# Side-chain chemistry of a minibinder against a Blautia Hpt domain

A loop cysteine marked one end of the binding site, beside a helical surface where hydrophobic side chains lay among lysines and arginines. The target was an Hpt domain-containing protein from Blautia, and the binder was a 92-residue minibinder.

Target sequence: MNLAECYGEMGADYQGTMQRLCSEKLIERIVLKFLEDPSFGQLQEGLEMHNHQQAFQAAHTLKGISQNLGFTKLGEASAELTDSLRKALDSTAYVQFEQVKSEYTTAIRTIEKYREGK

Starting binder: GKEEIIQEVLDELVEKLRELRKQAGDDDEPELRFAFIFVEEFAEVIKEVKDEKEAKRLIRKLKKWVKNFIEDFKELIEERRRRRRRRRRRRR

Co-folded model of the target and the binder:
């Protein structure tokens, strides 16, 4: 599986990301580094501990990374959660987190498949 | 040479991120961690590019990315400060 196919499987925007970053090698390097990014774990922990600031900061970071990498689905879910957390930490945020978790899991699984098939 | 110019740009951009970290007052900002990684990986890609015009284009892209990142991060810090002020007024 090549990088464009990896993006296709996760429903991500490869063409837009190539326009912004201008280098497939750069995209690959950052995508593989995404596997090590702590933001999702910090988001989950923040919500579990009722730490509003930690949850908001982690959601905001995950949104920014997703937008830089063209991870459209994860980016949209993270943006929605970020907007809710900007206002309050309540049941809406916990519901929205489930979509973030689903999209993150898909992204990680797909990127791991890409790395293993290289 | 080209490698020295790239290294000088990298050092300048990293220093801007370090100054931003000091302004934030917190050593472990997740968004800053990503920014340092992004700058380092981008610089490595630029060092491997043989065509000088392509390398210059990528350097301009990296500089623009860092500029936009700094602007966005400063907005995040200002939003955080506004929330802290509202909490202090309520608690008095």
């Amino acid at each position: 599986m090549n990088l464009a196919e990896c993006y296709g499987e996760m429903g991500a925007d490869y063409q837009g990301t190539m326009q912004r970053l201008c280098s497939e090698k750069l995209i690959e390097r950052i995508v593989l580094k995404f596997l090590e990014d702590p933001s999702f774990g910090q988001l989950q922990e923040g919500l579990e501990m009722h730490n509003h600031q930690q949850a908001f900061q982690a959601a905001h970071t995950l949104k920014g990374i997703s937008q830089n990498l063209g991870f459209t689905k994860l980016g949209e879910a993270s943006a929605e959660l970020t907007d809710s957390l900007r206002k309050a930490l309540d049941s809406t945020a916990y519901v929205q987190f489930e979509q973030v978790k689903s999209e993150y899991t898909t992204a990680i699984r797909t990127i791991e498949k890409y790395r293993e098939g290289k | 040479g080209k490698e020295e110019i790239i290294q000088e740009v990298l050092d300048e951009l990293v220093e801007k991120l370090r100054e931003l970290r000091k302004q934030a007052g917190d050593d472990d900002e997740p968004e800053l961690r990503f920014a340092f990684i992004f700058v380092e990986e981008f610089a490595e890609v630029i060092k491997e590019v043989k065509d000088e015009k392509e390398a210059k284009r990528l350097i301009r892209k990296l500089k623009k990315w860092v500029k936009n990142f700094i602007e966005d991060f400063k907005e995040l810090i200002e939003e955080r400060r506004r929330r802290r002020r509202r909490r202090r007024r309520r608690r008095r």

All structures and changes in binding were computed predictions, not laboratory measurements. Each candidate made two replacements in the incumbent, the best binder so far, and was compared with it.

## 1. Phe34→Tyr and Phe42→Lys

Phe34→Tyr with Phe42→Lys was predicted to make binding far worse. On binder helix 2, Phe34 had rested against target Ile30, Ile65 and Asn68, and Phe42 against target Leu26. The candidate could not be placed reliably. Burying a hydroxyl or a charge among hydrocarbon side chains is costly, so either replacement could have been responsible. The starting design remained the incumbent.

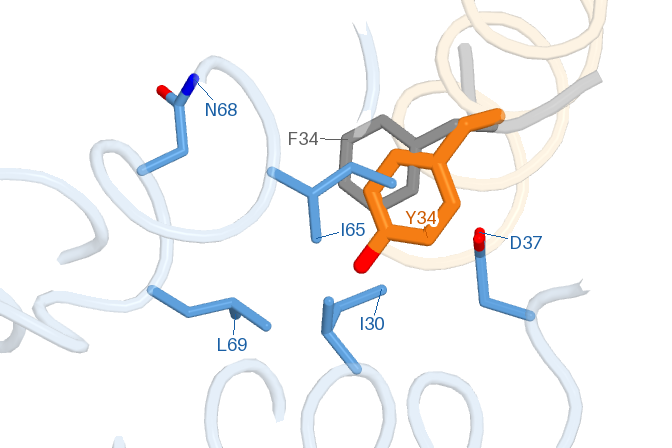
Phe34→Tyr near target Ile30, Ile65 and Asn68, with the old side chain gray, the new one orange and target residues blue. Throughout, dashed lines are the polar contacts of just the one model drawn; the text counts only contacts that most of the models share.

## 2. Pro30→Val and Glu41→Asp

In the Pro30→Val, Glu41→Asp variant, the modelled interaction was greatly weakened. Binder Pro30 had touched target Thr61, while binder Glu41 had formed a salt bridge with target Arg29 and lain along Ile30 and Lys33. No dependable arrangement emerged. Aspartate keeps the charge but is one carbon shorter, so reach may have mattered.

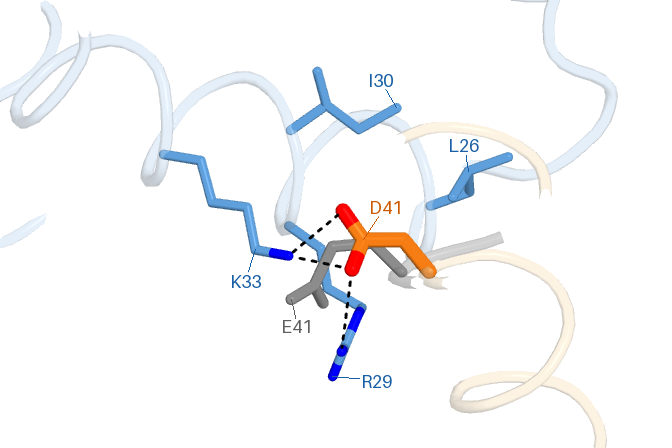
Glu41→Asp with target Leu26, Arg29, Ile30 and Lys33.

## 3. Pro30→Ala and Arg83→Met

The predicted interaction between the target and the Pro30→Ala, Arg83→Met variant was essentially unaffected. Binder Ala30 only grazed the target. On helix 3, Met83 gave up arginine's hydrogen bond to the backbone of target Arg86, but escaped that residue's like charge, kept target Phe56 and reached His52 and Gln53. Binder Arg33 also paired with target Asp37. Gains and losses perhaps cancelled, and the incumbent stayed.

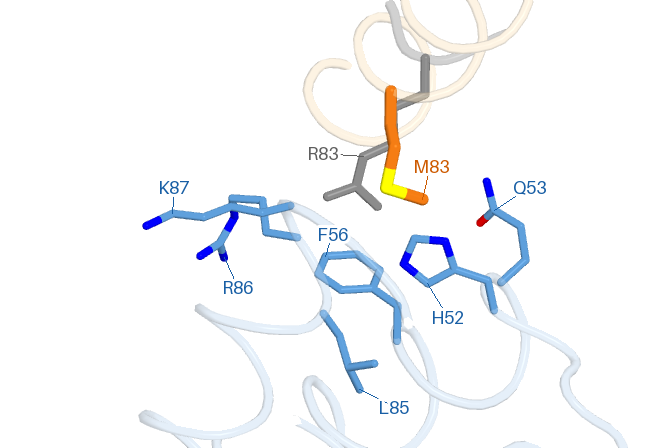
Arg83→Met with target His52, Gln53, Phe56 and Arg86.

## 4. Pro30→Phe and Glu54→Val

When Pro30→Phe and Glu54→Val were introduced, the computed complex was weaker. Binder Phe30 met target Pro38 and Gln42 instead of Thr61, and binder Val54 lost glutamate's faint contact with target Cys22. The salt bridge from binder Arg33 to target Asp37 appeared again. The bulky ring may have fitted poorly, though the contacts did not settle the cause.

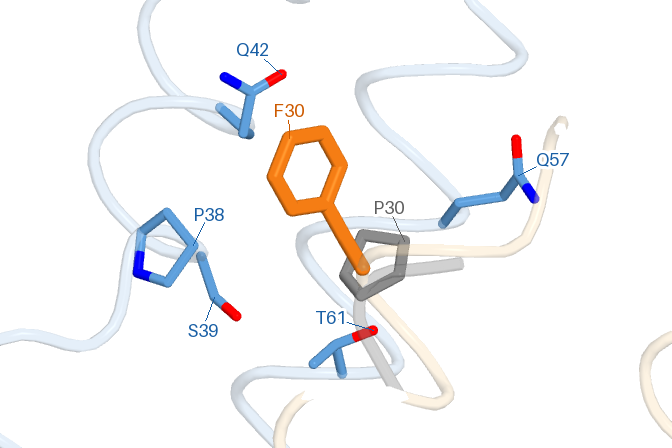
Pro30→Phe with target Pro38, Gln42 and Thr61.

## 5. Arg33→Ala and Glu41→Gln

Arg33→Ala with Glu41→Gln made predicted binding much worse. Binder Arg33 had merely brushed the target, and alanine made no lasting contact. Gln41, similar to glutamate in size but neutral, lost the salt bridge to target Arg29 and loosened from Ile30 and Lys33. Farther away, binder Glu79 lost target Arg86, and binder Leu76 lost target Phe56. The missing charge at position 41 seemed the likelier cause.

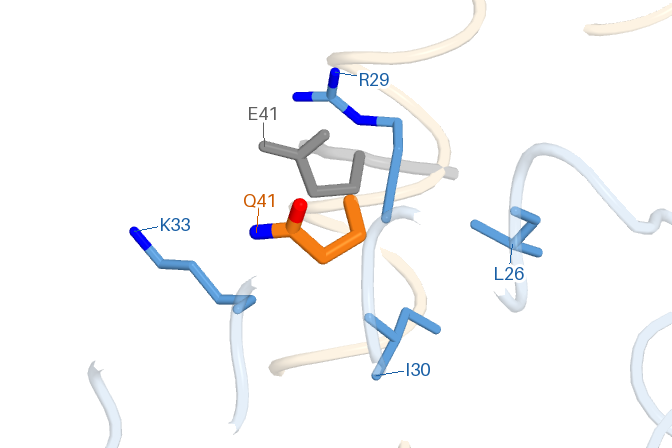
Glu41→Gln with target Leu26, Arg29, Ile30 and Lys33.

## 6. Val45→Ala and Arg83→Leu

In the Val45→Ala, Arg83→Leu variant, the predicted interaction was sharply weakened. Binder Ala45 kept target Leu26 but lost Lys25, while binder Leu83 exchanged target Phe56 and Arg86 for His52. Since methionine had been tolerated at position 83, losing arginine was an incomplete explanation. Leucine's shape or alanine's small size may have contributed.

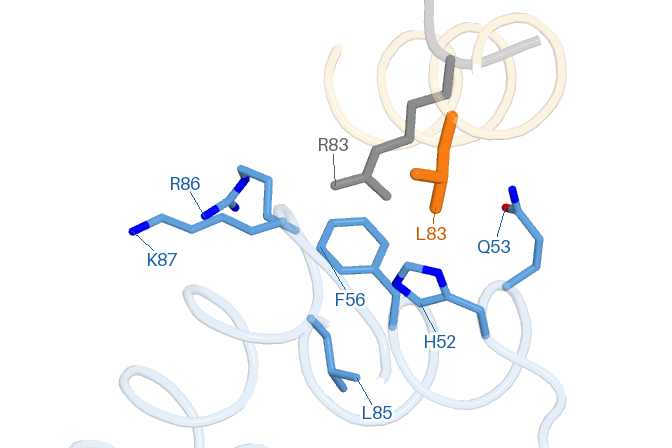
Arg83→Leu with target His52, Phe56 and Arg86.

## 7. Glu29→Met and Leu76→Ile

The modelled interaction with the Glu29→Met, Leu76→Ile variant suffered badly. Binder position 29 gained only a glancing contact with target Gln57. Binder Ile76 kept target His60 but lost Phe56, and binder Glu79 lost its salt bridge to target Arg86. Isoleucine branches closer to the backbone than leucine, which may have spoiled the fit against the two rings.

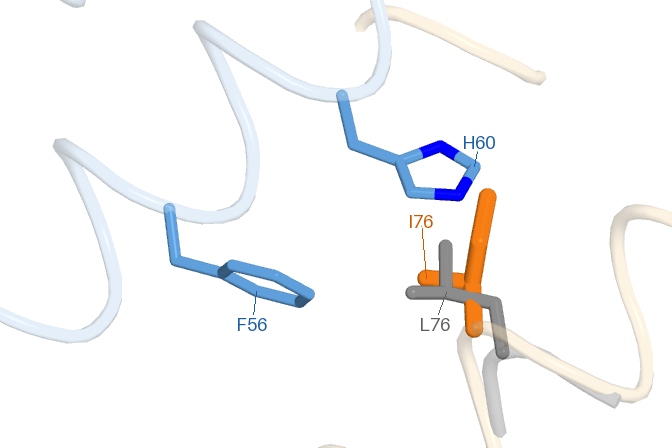
Leu76→Ile with target Phe56 and His60.

## 8. Arg57→Trp and Leu76→Ser

When Arg57→Trp and Leu76→Ser were introduced, the predicted complex was weaker. Binder Trp57 lay against target Cys22, as arginine had. Small, polar Ser76 lost target Phe56 and scarcely reached His60. That lost packing probably outweighed a new hydrogen bond from binder Asp27 to target Gln53.

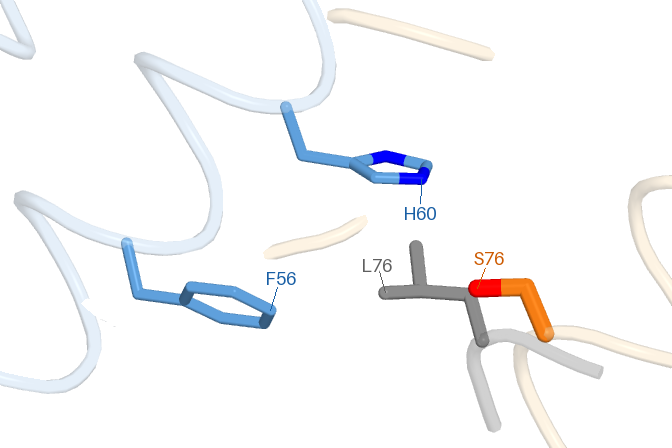
Leu76→Ser with target Phe56 and His60.

## 9. Glu31→Ser and Phe42→Asp

Glu31→Ser with Phe42→Asp made computed binding far worse. Binder Glu31 had hydrogen-bonded to target His60 and touched Thr61, and binder Phe42 had covered target Leu26. The new contacts were unknown because the placement was uncertain. Serine may have been too short, and aspartate's charge was probably a poor partner for leucine.

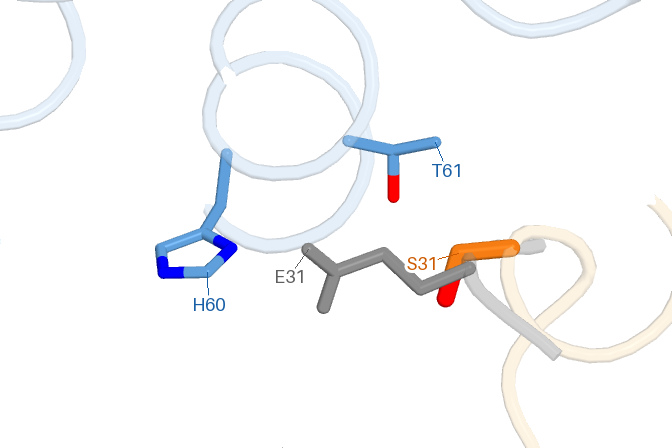
Glu31→Ser, laid onto the earlier design's pose, with target His60 and Thr61.

## 10. Glu41→Tyr and Phe42→Leu

In the Glu41→Tyr, Phe42→Leu variant, the modelled interaction was severely weakened, and no trustworthy complex emerged. Tyrosine could not reproduce glutamate's salt bridge to target Arg29, and leucine offered target Leu26 less surface than phenylalanine had. Either loss could have mattered.

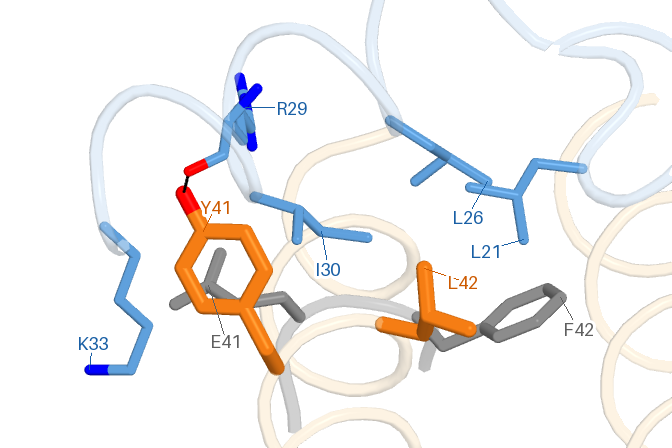
Glu41→Tyr and Phe42→Leu with target Leu21, Leu26, Arg29 and Ile30.

## 11. Asp28→Ala and Glu48→Gly

The predicted interaction with the Asp28→Ala, Glu48→Gly variant suffered. Binder position 28 skimmed target Gln57 both before and after. Binder Gly48, however, lost glutamate's salt bridges to target Lys25 and Arg29. This was the likelier cause, possibly compounded by glycine's tendency to destabilize helices.

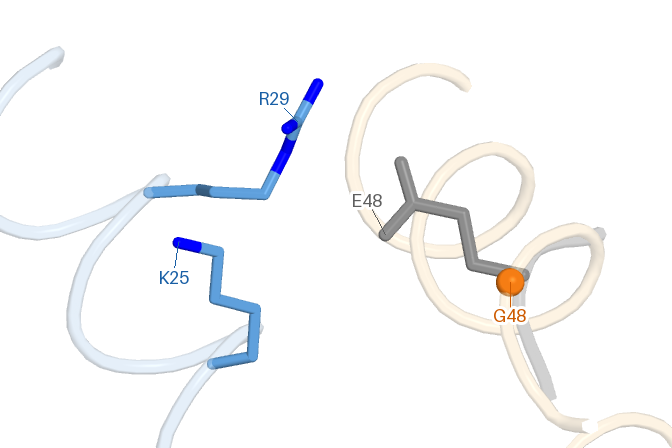
Glu48→Gly with target Lys25 and Arg29.

## 12. Glu44→Phe and Glu54→Lys

When Glu44→Phe and Glu54→Lys were introduced, the computed complex was about as tight as before. Binder Phe44 leaned on target Arg29, which glutamate had hardly reached, while binder position 54 stayed at the fringe of target Cys22 despite its reversed charge. Neither acid appeared essential. The starting design was still the incumbent.

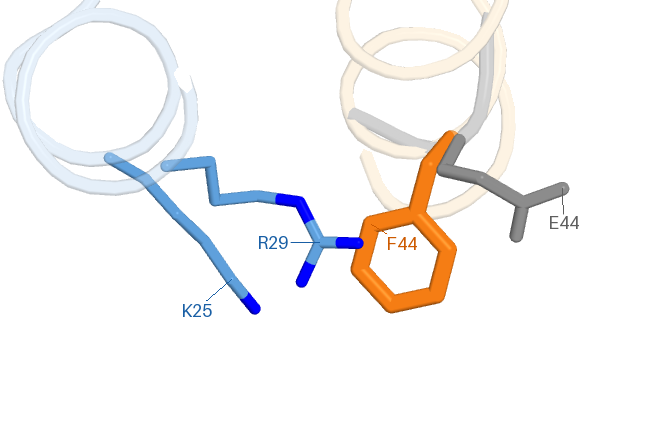
Glu44→Phe with target Lys25 and Arg29.

## 13. Glu31→Tyr and Phe38→Met

Glu31→Tyr with Phe38→Met made predicted binding better, and this candidate became the incumbent. Binder Tyr31 lost the hydrogen bond to target His60 but spread across His60, Thr61 and Gly64. Glycine has no side chain and plausibly left room for the ring. Flexible Met38 kept phenylalanine's contacts with target Leu21 and Ile30.

Elsewhere, binder Phe42 gained target Leu21 and binder Leu58 gained target Cys22, while some packing against target Lys33 and Phe56 was lost. Neither replacement could be credited alone.

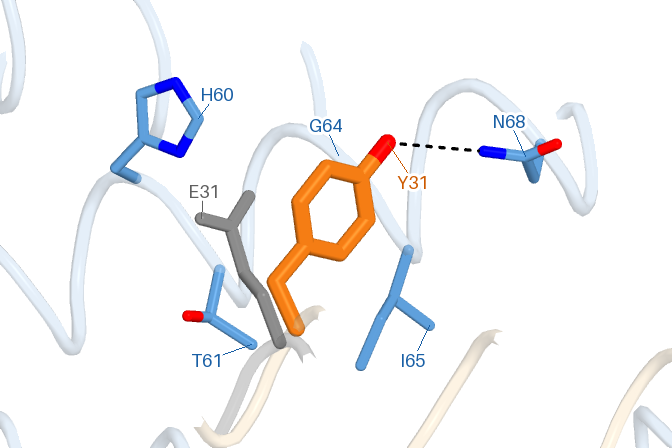
Glu31→Tyr with target His60, Thr61 and Gly64.

## 14. Leu58→Phe and Leu76→Met

In the Leu58→Phe, Leu76→Met variant, the predicted interaction was preserved at about the same strength. Binder Phe58 kept target Cys22 and added Ser23, and binder Met76 kept target His60 and added Gln57, but binder Val45 lost target Lys25. The broader contacts brought no clear advantage, and neither replacement was retained.

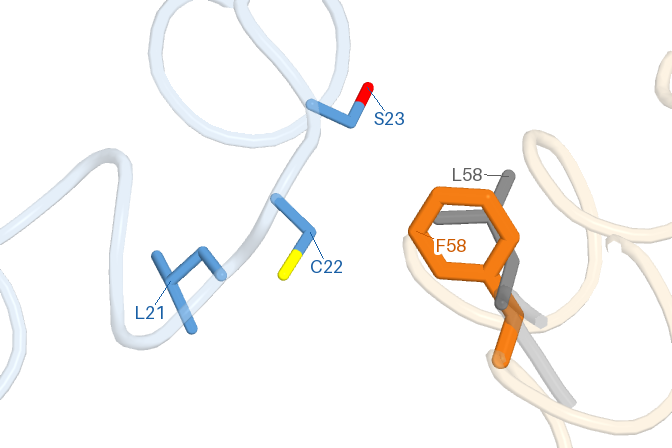
Leu58→Phe with target Leu21, Cys22 and Ser23.

## 15. Glu44→Arg and Glu54→Phe

The modelled interaction with the Glu44→Arg, Glu54→Phe variant benefited, and both replacements were carried forward. Binder Phe54 turned a faint contact with target Cys22 into a close one, as binder Arg57 and Leu58 withdrew from it. An aromatic face may have suited the cysteine's sulfur. Binder Arg44 lay against target Arg29 despite their like charges, a pairing that did not readily explain the gain.

Binder Asp27 and Pro30 also reached target Gln54 and Pro38, respectively, and binder Arg33 hydrogen-bonded to the backbone of target Glu36. These contacts had appeared in candidate 14 too, without an improvement.

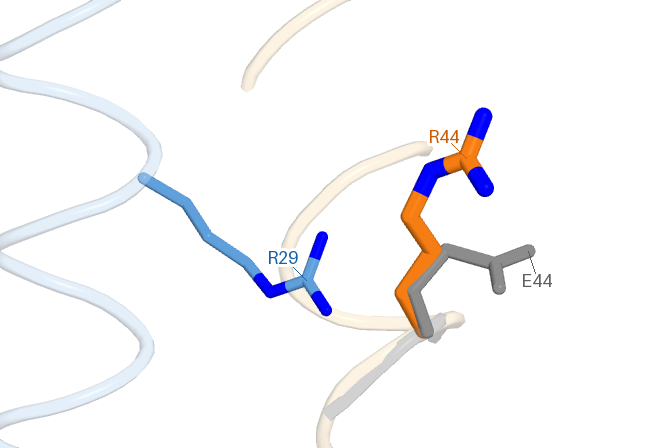
Glu44→Arg with target Arg29.

## 16. Gly25→Ser and Asp28→Gln

When Gly25→Ser and Asp28→Gln were introduced, predicted binding was little different. Binder position 25, in a loop, still made no lasting contact. Binder Gln28 settled against target Gln57, which the shorter aspartate had only brushed, while binder Asp27 lost target Gln54. This may have been an even trade, and the incumbent stayed.

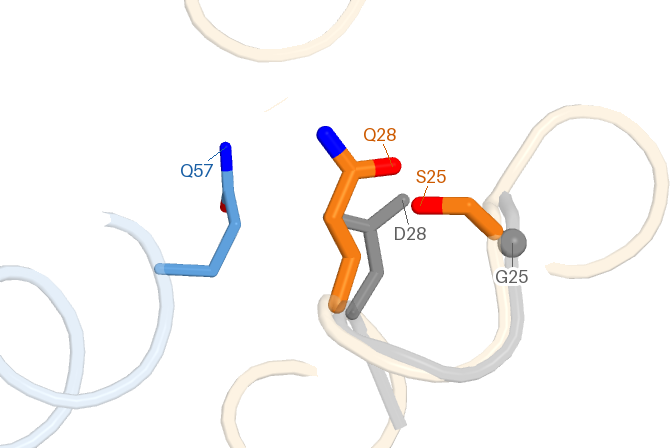
Asp28→Gln and Gly25→Ser with target Gln57.

## 17. Glu41→Ala and Leu76→Phe

Glu41→Ala with Leu76→Phe made computed binding worse. Binder Phe76 touched target Phe56 and His60, as leucine did in the incumbent. Binder Ala41 kept target Ile30 but lost both packing and the salt bridge at Arg29. New hydrogen bonds from binder Arg80 and Arg83 apparently could not compensate.

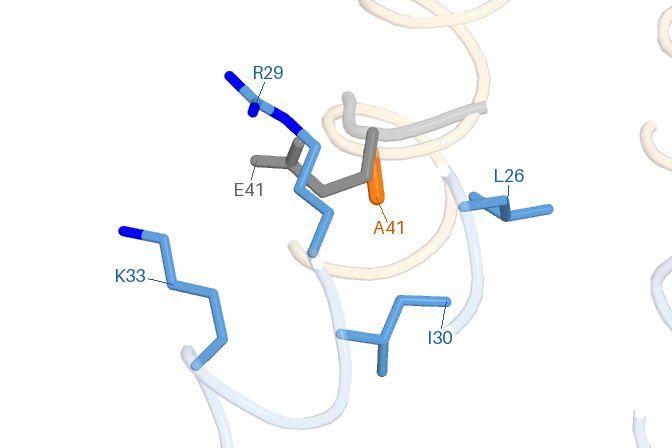
Glu41→Ala with target Leu26, Arg29, Ile30 and Lys33.

## 18. Leu58→Trp and Arg80→Gln

In the Leu58→Trp, Arg80→Gln variant, the predicted interaction was greatly weakened. Binder Trp58 met target Ser23, whereas leucine had skirted Leu21 and Cys22. Binder position 80 switched from target Gln53 to Gln57. Binder Asp27 lost target Gln54 and Gln57, and binder Arg33 lost its hydrogen bond to target Glu36. Tryptophan's bulk may have shifted the binder, but its effect was not isolated.

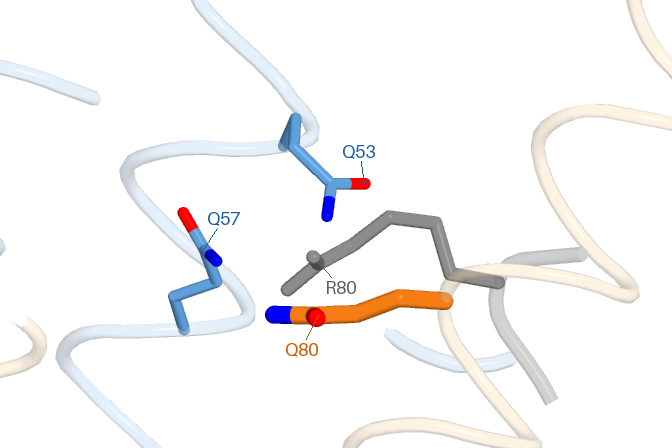
Arg80→Gln with target Gln53 and Gln57.

## The resulting design and the target's preferences

Candidate 15 was the best design overall, carrying Glu31→Tyr, Phe38→Met, Glu44→Arg and Glu54→Phe. Its interface was modelled with confidence, and it was predicted to bind better than the starting design.

Final binder: GKEEIIQEVLDELVEKLRELRKQAGDDDEPYLRFAFIMVEEFARVIKEVKDEKFAKRLIRKLKKWVKNFIEDFKELIEERRRRRRRRRRRRR

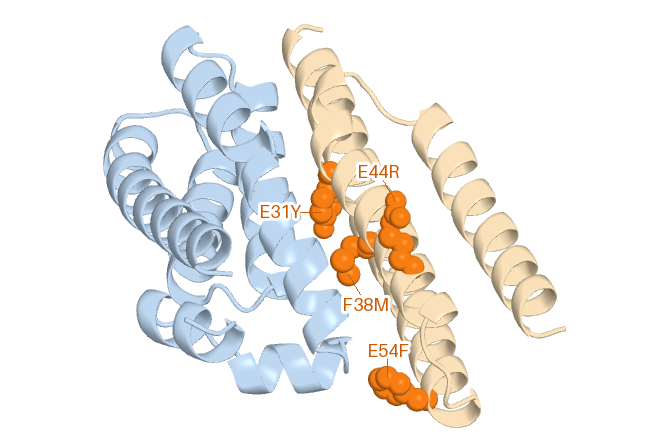
The final complex, with the target pale blue, the binder pale orange and side chains that differ from the start as orange spheres.

The predictions favored a hydrophobic stripe on binder helix 2, with Phe34, Met38, Phe42 and Val45 covering target Leu21, Leu26, Ile30 and Ile65. Beside it they favored glutamates at binder positions 41 and 48, both pairing with target Arg29 and the latter also with Lys25. The gains came with aromatic rings at binder positions 31 and 54, facing target His60 and Cys22, accompanied by Met38 and Arg44. On helix 3, Leu76 suited target Phe56 and His60, with methionine tolerated, while binder Glu79 paired with target Arg86.

Because replacements came in pairs, these preferences remained inferences. With that caution, the predictions argued against replacing binder Glu41, putting a charge at position 42, trimming positions 45 or 48, or using serine or isoleucine at position 76. They also discouraged tyrosine at 34, phenylalanine at 30 and tryptophan at 58.